Engineer: The target is an OsmC family protein from Streptococcus: MYQSQIKGDKLYHATSVGYGQAVETFGDTQEGETPMSLLVIALGSCVTMCIQGYYKRYEKKETVQTELAISYDEGHFEFVIEIADDLTEQKKEAILGYVNQFCRVKALLREDLTFTYKLVEKSKVSE

The starting antibody Fv is: VH: EVKLEESGGGLVQPGGSMKLSCVASGITFDDYLMSWVRQSPEKGLEWVAEIKIEPQNYATHYAASVKGRFTISRDDSKSSVYLQMNNLRPEDTGIYYCTTRDMFLYILDYWGQGTSLTVSS VL: DIVLTQSPASLAVSLGQRATISCRASESVLAEKINFLNWFQQRPGQPPKLLIYAASQLESGVPARFSGSGSGTDFSLNIHPMEEDDTAMYFCQQSRRLPLTFGGGTKLEIK

The two are predicted to dock like this:
């Protein structure tokens, strides 16, 4: 179960209280995060955590360095994901299969949305 | 390599007390929910208790059969989880496993070898 | 509490044949398109070992002769072909809701 209190006291502004620091939202990205930009962040975070889960489960690695860029426009999400690992085509398919199956945020979205994923190798950090 | 090592089991009379310990290695202990699962011939596998992580204020949860008698705690600096068991009953007899629970898919990932507890007069 | 009912309690299967174990949940373990139902194997004197998670996904290092199926409340573990090393107790387990619960177990034997 997920719960939050949302407080609004001026036009197109909301402050939330939940499980951490308060999150402030605005009506326009020029002022800060918006309801839509938080949705984009939530999906990007979920995909990142699925990748971490893949490495924990199948590679026995609890630490993997990733950088993820996400954009949304007109029913399409595009991901560019850098992973500090050797990425064969078979491994990319396994990672994306895991993401597609276990991303619970994505599971709540409309089924007619489309998704593009580009997985690329990132320079490995010593560790 | 991940390793969970339980200790502290043994023979105890009804109404007695016992404290189990479990030391973990090969994981980032602070990131894992820790649970105790017990096993007996009569009841099979039974989840007993769970303690969450620091961001969740180390919240604890108990099976109805042990609530009020058992206390789970953890010491992240020692990578250890504990189960204080008071007012023990014959029904508490079994093998006690220390387990980790994944926060993403909620899977009981890693298991220790277990420590045996016998509550008998 | 979500009650898991396994059947059969005991099963003998000839080497090379198919073993099927059923698990029924008293309420659905499906949420956000994931079935929070797992299968564990336990050999004598050993702790339970994860075989299958999310109803159908093989854990790393588990042979492909193990498979899981089902959704919602009805699940099956399938072993084909049956090998001598598969003699063990098998448990289903749900992670949808606390308290975590296990099935009563199925003892699987050769012949």
């Amino acid at each position: 179960m997920y719960q939050s209190q949302i407080k609004g006291d001026k036009l197109y502004h909301a402050t939330s209280v939940g499980y951490g620091q308060a999150v402030e939202t605005f009506g326009d990205t020029q002022e800060g995060e918006t309801p839509m930009s938080l949705l984009v962040i939530a999906l990007g975070s979920c995909v990142t955590m699925c990748i971490q889960g893949y490495y924990k489960r199948y590679e026995k690695k609890e630490t993997v360095q990733t950088e993820l860029a996400i954009s949304y426009d007109e029913g399409h999400f595009e991901f560019v994901i850098e992973i500090a690992d050797d990425l064969t085509e078979q491994k990319k398919e396994a990672i994306l299969g895991y993401v597609n199956q276990f991303c619970r945020v994505k599971a709540l979205l409309r089924e007619d949305l489309t998704f593009t994923y580009k997985l690329v190798e990132k320079s490995k950090v010593s560790e | 390599e991940v390793k969970l090592e339980e200790s502290g089991g043994g023979l105890v009379q009804p109404g007695g007390s016992m404290k189990l310990s479990c030391v973990a290695s090969g994981i980032t202990f602070d990131d894992y929910l820790m649970s105790w699962v017990r096993q007996s011939p009569e009841k099979g596998l039974e989840w007993v208790a769970e303690i969450k992580i620091e961001p969740q204020n180390y919240a604890t949860h108990y099976a109805a059969s042990v609530k009020g008698r058992f206390t789970i705690s953890r010491d992240d600096s020692k990578s250890s989880v504990y189960l204080q068991m008071n007012n023990l009953r014959p029904e508490d007899t079994g093998i006690y496993y220390c387990t980790t629970r994944d926060m993403f898919l909620y899977i009981l990932d890693y298991w220790g070898q277990g420590t045996s507890l016998t509550v008998s007069s | 509490d979500i009650v898991l009912t396994q059947s059969p309690a005991s099963l003998a299967v000839s080497l090379g044949q198919r073993a099927t174990i059923s698990c029924r949940a008293s309420e659905s373990v499906l949420a956000e398109k994931i079935n929070f139902l797992n299968w564990f194997q336990q050999r004598p004197g050993q702790p339970p070992k994860l075989l299958i998670y999310a109803a159908s996904q093989l854990e790393s290092g588990v042979p492909a002769r193990f498979s899981g199926s089902g959704s919602g409340t009805d699940f099956s573990l399938n072993i084909h072909p049956m090998e001598e090393d598969d003699t063990a107790m098998y448990f289903c387990q749900q992670s949808r809701r606390l308290p975590l619960t296990f099935g009563g177990g199925t003892k699987l034997e050769i012949k």

How does it sit?

Analyst: Every structure and binding effect here comes from computation, not measurement. Numbering is sequential along each chain; H: and L: mark heavy and light chain residues, and target residues have no prefix.

H:Asp102, H:Asp109 and L:Glu59 form salt bridges with the basic patch of Lys56 and Arg57. CDR-H1 meets Glu62, while H:Phe104 rests against Met49 and Cys50. Both chains surround Phe102 and Arg104, and L:Lys33 pairs with Glu111.

Engineer: What does H:p.Asp31Leu do? This CDR-H1 aspartate has no stable target contact.

Analyst: The variant is predicted to bind more tightly and becomes the running best. Leucine lies against Glu62, probably adding contact while removing repulsion between like charges.

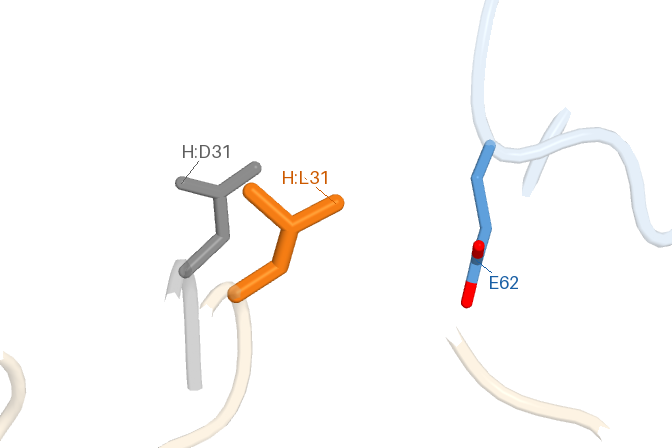
H:p.Asp31Leu beside Glu62, with the old side chain gray, the new one orange and the target blue. Only one of the repeated predictions is pictured each time, with dashes for its possible hydrogen bonds; some don't hold up in repeat predictions, and the text doesn't count them.

Engineer: And H:p.Asp109Asn/L:p.Glu32Asp? The CDR-H3 aspartate bridges Lys56 and Arg57; the CDR-L1 glutamate touches Arg104 and Leu108.

Analyst: It is predicted to bind far worse, and no reliable pose emerges. Neutralizing the aspartate is a plausible cause, though the substitutions are not separated.

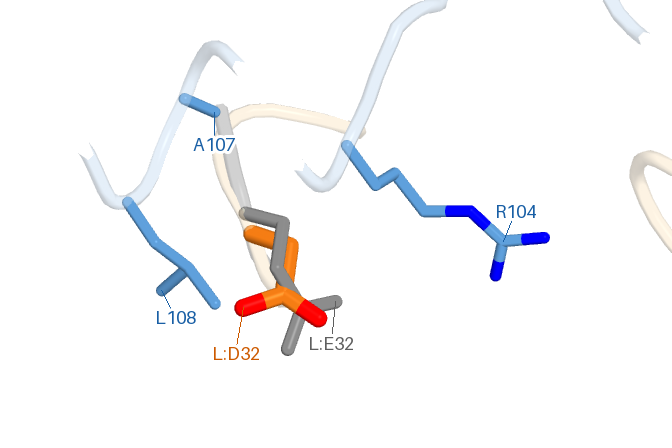
L:p.Glu32Asp overlaid on the earlier pose, near Arg104, Ala107 and Leu108.

Engineer: What about H:p.Ile27Leu, where the CDR-H1 isoleucine grazes Glu62?

Analyst: It ranks about level and is not kept. Leucine makes the same marginal contact, so branching seems unimportant here.

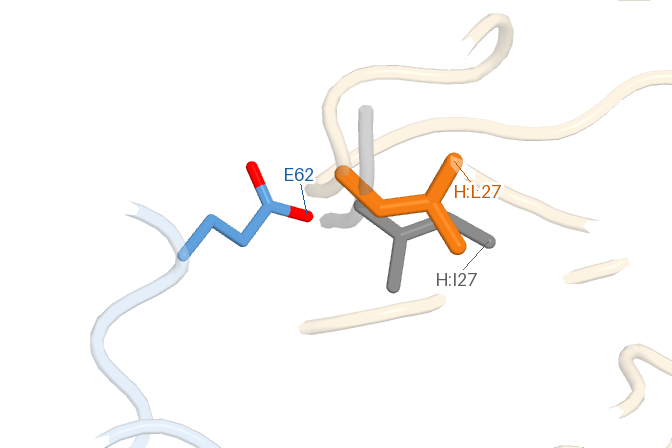
H:p.Ile27Leu beside Glu62.

Engineer: And L:p.Glu32Asp/L:p.Gln57Phe? The glutamate meets Arg104 and Leu108; the CDR-L2 glutamine hydrogen-bonds to Gln101 and lies against it and Phe102.

Analyst: Predicted affinity is essentially unchanged, so neither is adopted. Aspartate reaches only Arg104, and phenylalanine retains both neighbors without the hydrogen bond. Those losses may be minor, or offset by aromatic packing.

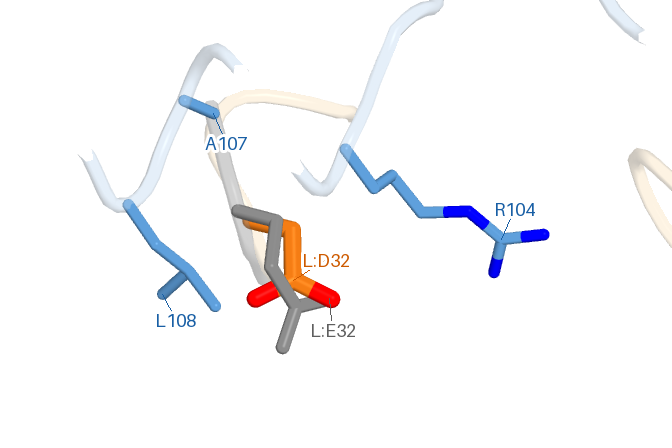
L:p.Glu32Asp with Arg104, Ala107 and Leu108.

Engineer: How does L:p.Glu32Trp fare in that same spot against Arg104 and Leu108?

Analyst: It is expected to reduce affinity sharply, leaving no dependable pose. The bulky indole may not fit where the smaller acids do, and it offers the arginine no opposite charge.

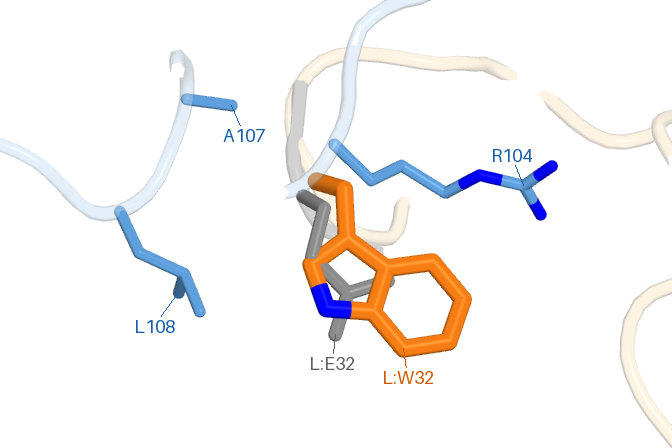
L:p.Glu32Trp near Arg104, Ala107 and Leu108.

Engineer: What of H:p.Ile27Asn/L:p.Tyr53Ile? The isoleucine brushes Glu62; the framework tyrosine contacts Arg57 and Phe102 and hydrogen-bonds to Tyr58.

Analyst: It ranks about the same, and the running best stands. Asparagine leaves Glu62, while the new isoleucine keeps Arg57 and Phe102 but not Tyr58. Backbone hydrogen bonds from H:Thr28 and H:Phe104 disappear, but L:Gln57 now bonds to Tyr58 and L:Glu32 bridges Arg104, perhaps compensating.

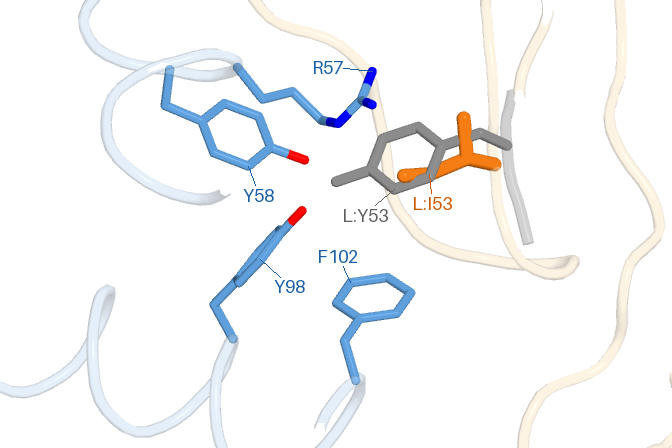
L:p.Tyr53Ile among Arg57, Tyr58, Tyr98 and Phe102.

Engineer: And H:p.Leu31Glu/L:p.Glu59Val? The leucine rests on Glu62; the CDR-L2 glutamate pairs with Arg57.

Analyst: This variant is predicted to bind much more weakly and cannot be placed with confidence. It returns a negative charge beside Glu62 and removes one beside Arg57; either could be responsible.

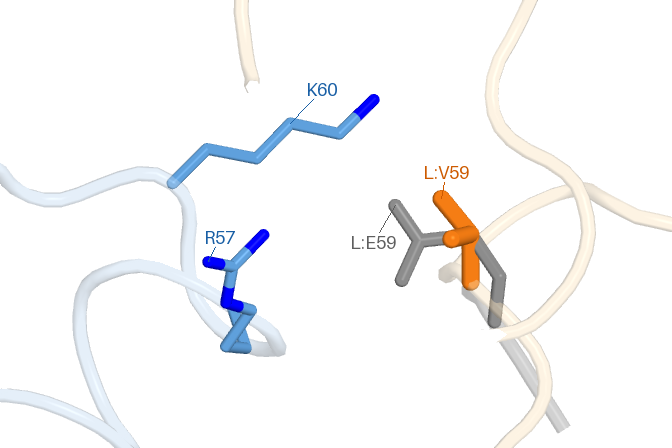
L:p.Glu59Val with Arg57 and Lys60.

Engineer: What about H:p.Lys52Gly/H:p.Ile53Leu? Neither CDR-H2 residue consistently touches the target.

Analyst: It ranks higher, and both substitutions carry forward. The new residues also lack stable target contacts, so the contacts do not explain the gain.

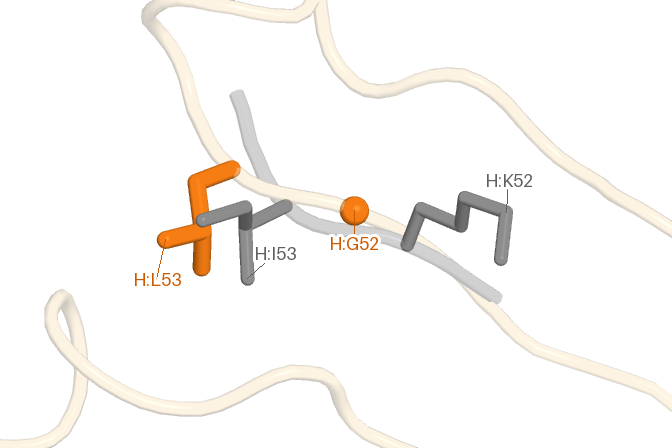
H:p.Lys52Gly/H:p.Ile53Leu, with no target residue close enough to draw.

Engineer: And H:p.Asp109Trp/L:p.Glu59Asp? The aspartate bridges Lys56 and Arg57; the glutamate now bridges Arg57 and Lys60.

Analyst: It ranks far lower, without a trustworthy pose. Tryptophan replaces charge with bulk, and aspartate shortens the other acid's reach. Together they probably disrupt pairing with the basic patch.

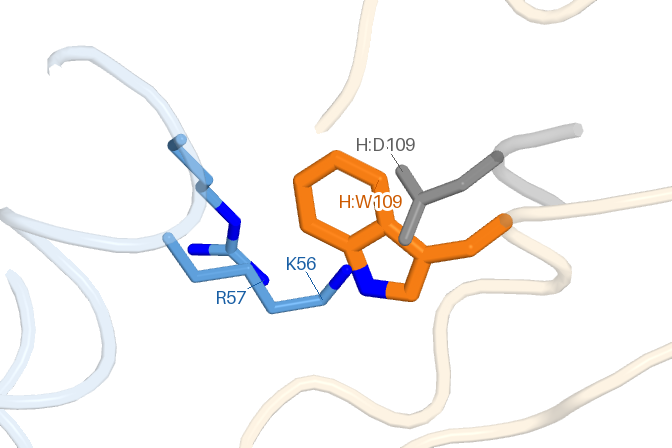
H:p.Asp109Trp beside Lys56 and Arg57.

Engineer: How about H:p.Met103Gln/L:p.Gln57Thr? The CDR-H3 methionine has no persistent target contact; the glutamine bonds to Gln101 and leans on it and Phe102.

Analyst: The pair is expected to enhance affinity and joins the running best. H:Gln103 likewise has no steady partner. Threonine keeps the Gln101 hydrogen bond but sheds the packing, and L:Leu58 loses its backbone bond to Tyr58. These contacts do not account for the improvement, and neither substitution can be credited alone.

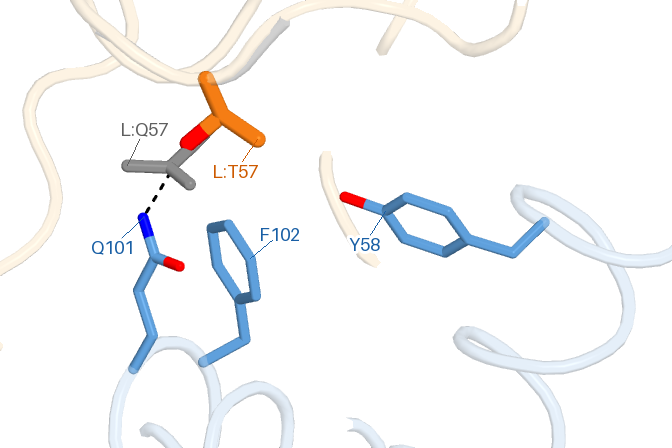
L:p.Gln57Thr with Tyr58, Gln101 and Phe102.

Engineer: And H:p.Leu31Tyr/L:p.Thr57Ser? The leucine touches Glu62, and the threonine bonds to Gln101.

Analyst: Predicted binding is similar, and neither is kept. Tyrosine covers Glu62 and Thr63, serine preserves the hydrogen bond, and L:Leu58 regains its bond to Tyr58. Extra contacts apparently need not bring an advantage.

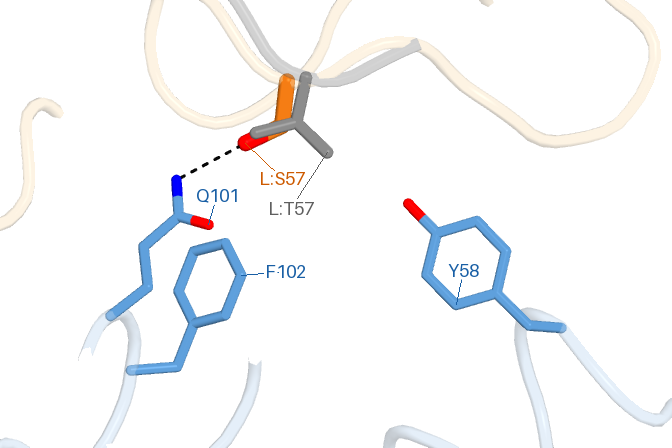
L:p.Thr57Ser near Tyr58, Gln101 and Phe102.

Engineer: What about L:p.Glu32Gln/L:p.Lys33Ala? The glutamate contacts Leu108 and Arg104, now with a salt bridge; the lysine touches Ala107 and bridges Glu111.

Analyst: It is predicted to bind worse. Glutamine retains only packing against Arg104, and alanine scarcely reaches Ala107. Both salt bridges vanish, suggesting that at least one matters, though lost packing may contribute.

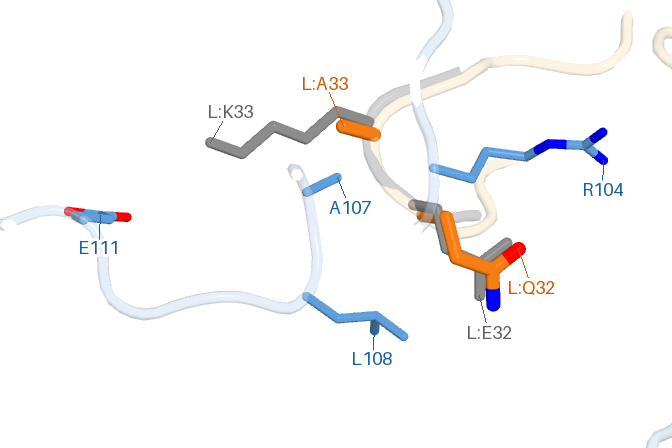
L:p.Glu32Gln/L:p.Lys33Ala with Arg104, Ala107, Leu108 and Glu111.

Engineer: And L:p.Glu32Asp/L:p.Tyr53His? The glutamate bridges Arg104 and touches Leu108; the tyrosine lies against Arg57 and Phe102.

Analyst: It ranks lower. Aspartate keeps the salt bridge but loses Leu108, and histidine loses Arg57. Since L:Asp32 and L:Ile53 each appear in a level-ranking variant, and isoleucine keeps Arg57, histidine is the likelier cause, though it is not isolated.

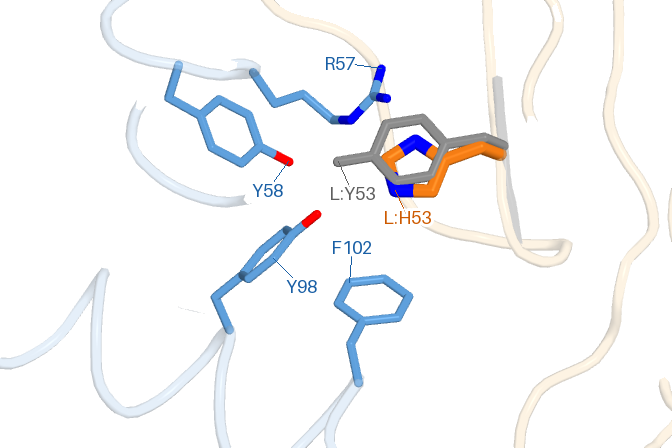
L:p.Tyr53His among Arg57, Tyr58, Tyr98 and Phe102.

Engineer: What does H:p.Ile27Leu/L:p.Leu58Glu do? The isoleucine skims Glu62, and the CDR-L2 leucine skims Tyr58.

Analyst: Expected affinity holds steady, and the running best stays. Both contacts remain faint, while L:Ser60 gains contact with Tyr58. The substituted side chains seem peripheral.

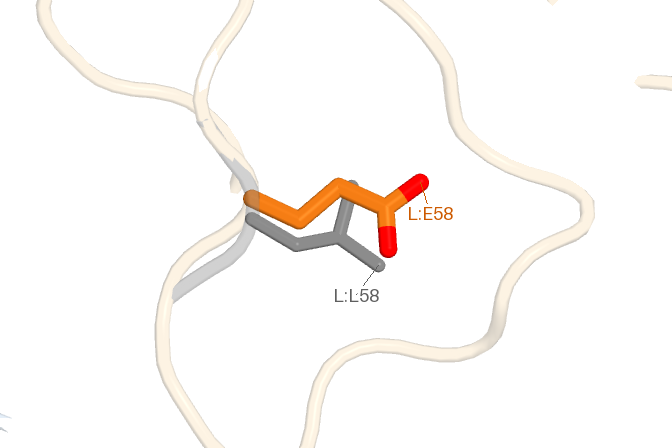
L:p.Leu58Glu, with no target residue near enough to show.

Engineer: Which design is best overall?

Analyst: It carries H:p.Asp31Leu/H:p.Lys52Gly/H:p.Ile53Leu/H:p.Met103Gln/L:p.Gln57Thr and is predicted to bind far better than the start, with moderate confidence in its modelled interface. Its sequence is: VH: EVKLEESGGGLVQPGGSMKLSCVASGITFDLYLMSWVRQSPEKGLEWVAEIGLEPQNYATHYAASVKGRFTISRDDSKSSVYLQMNNLRPEDTGIYYCTTRDQFLYILDYWGQGTSLTVSS VL: DIVLTQSPASLAVSLGQRATISCRASESVLAEKINFLNWFQQRPGQPPKLLIYAASTLESGVPARFSGSGSGTDFSLNIHPMEEDDTAMYFCQQSRRLPLTFGGGTKLEIK

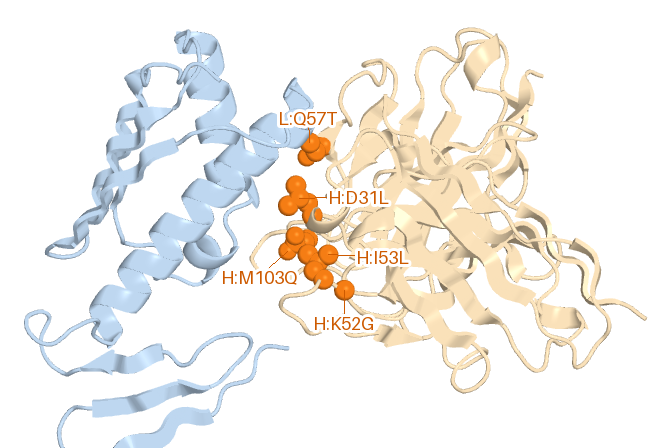
The final complex, with the target pale blue, the binder pale orange and side chains differing from the start as orange spheres.

Engineer: What does this target want from a binder?

Analyst: The predictions favor matched charges around a hydrophobic center. Acids at H:102, H:109 and L:59 face Lys56 and Arg57, an acid at L:32 faces Arg104, and L:Lys33 faces Glu111. H:Phe104 covers Met49 and Cys50, while H:Leu105, H:Tyr106, L:Ile34 and L:Phe36 enclose Phe102 and Arg104, although these binder residues, like H:Asp102, are never varied.

They also favor leucine or tyrosine at H:31 beside Glu62, tyrosine or isoleucine at L:53 spanning Arg57 and Phe102, and, more tentatively, a small hydroxyl side chain at L:57 for Gln101. They disfavor an acid at H:31 and tryptophan at L:32. Paired substitutions also argue against histidine at L:53 and against stripping the salt-bridging charges.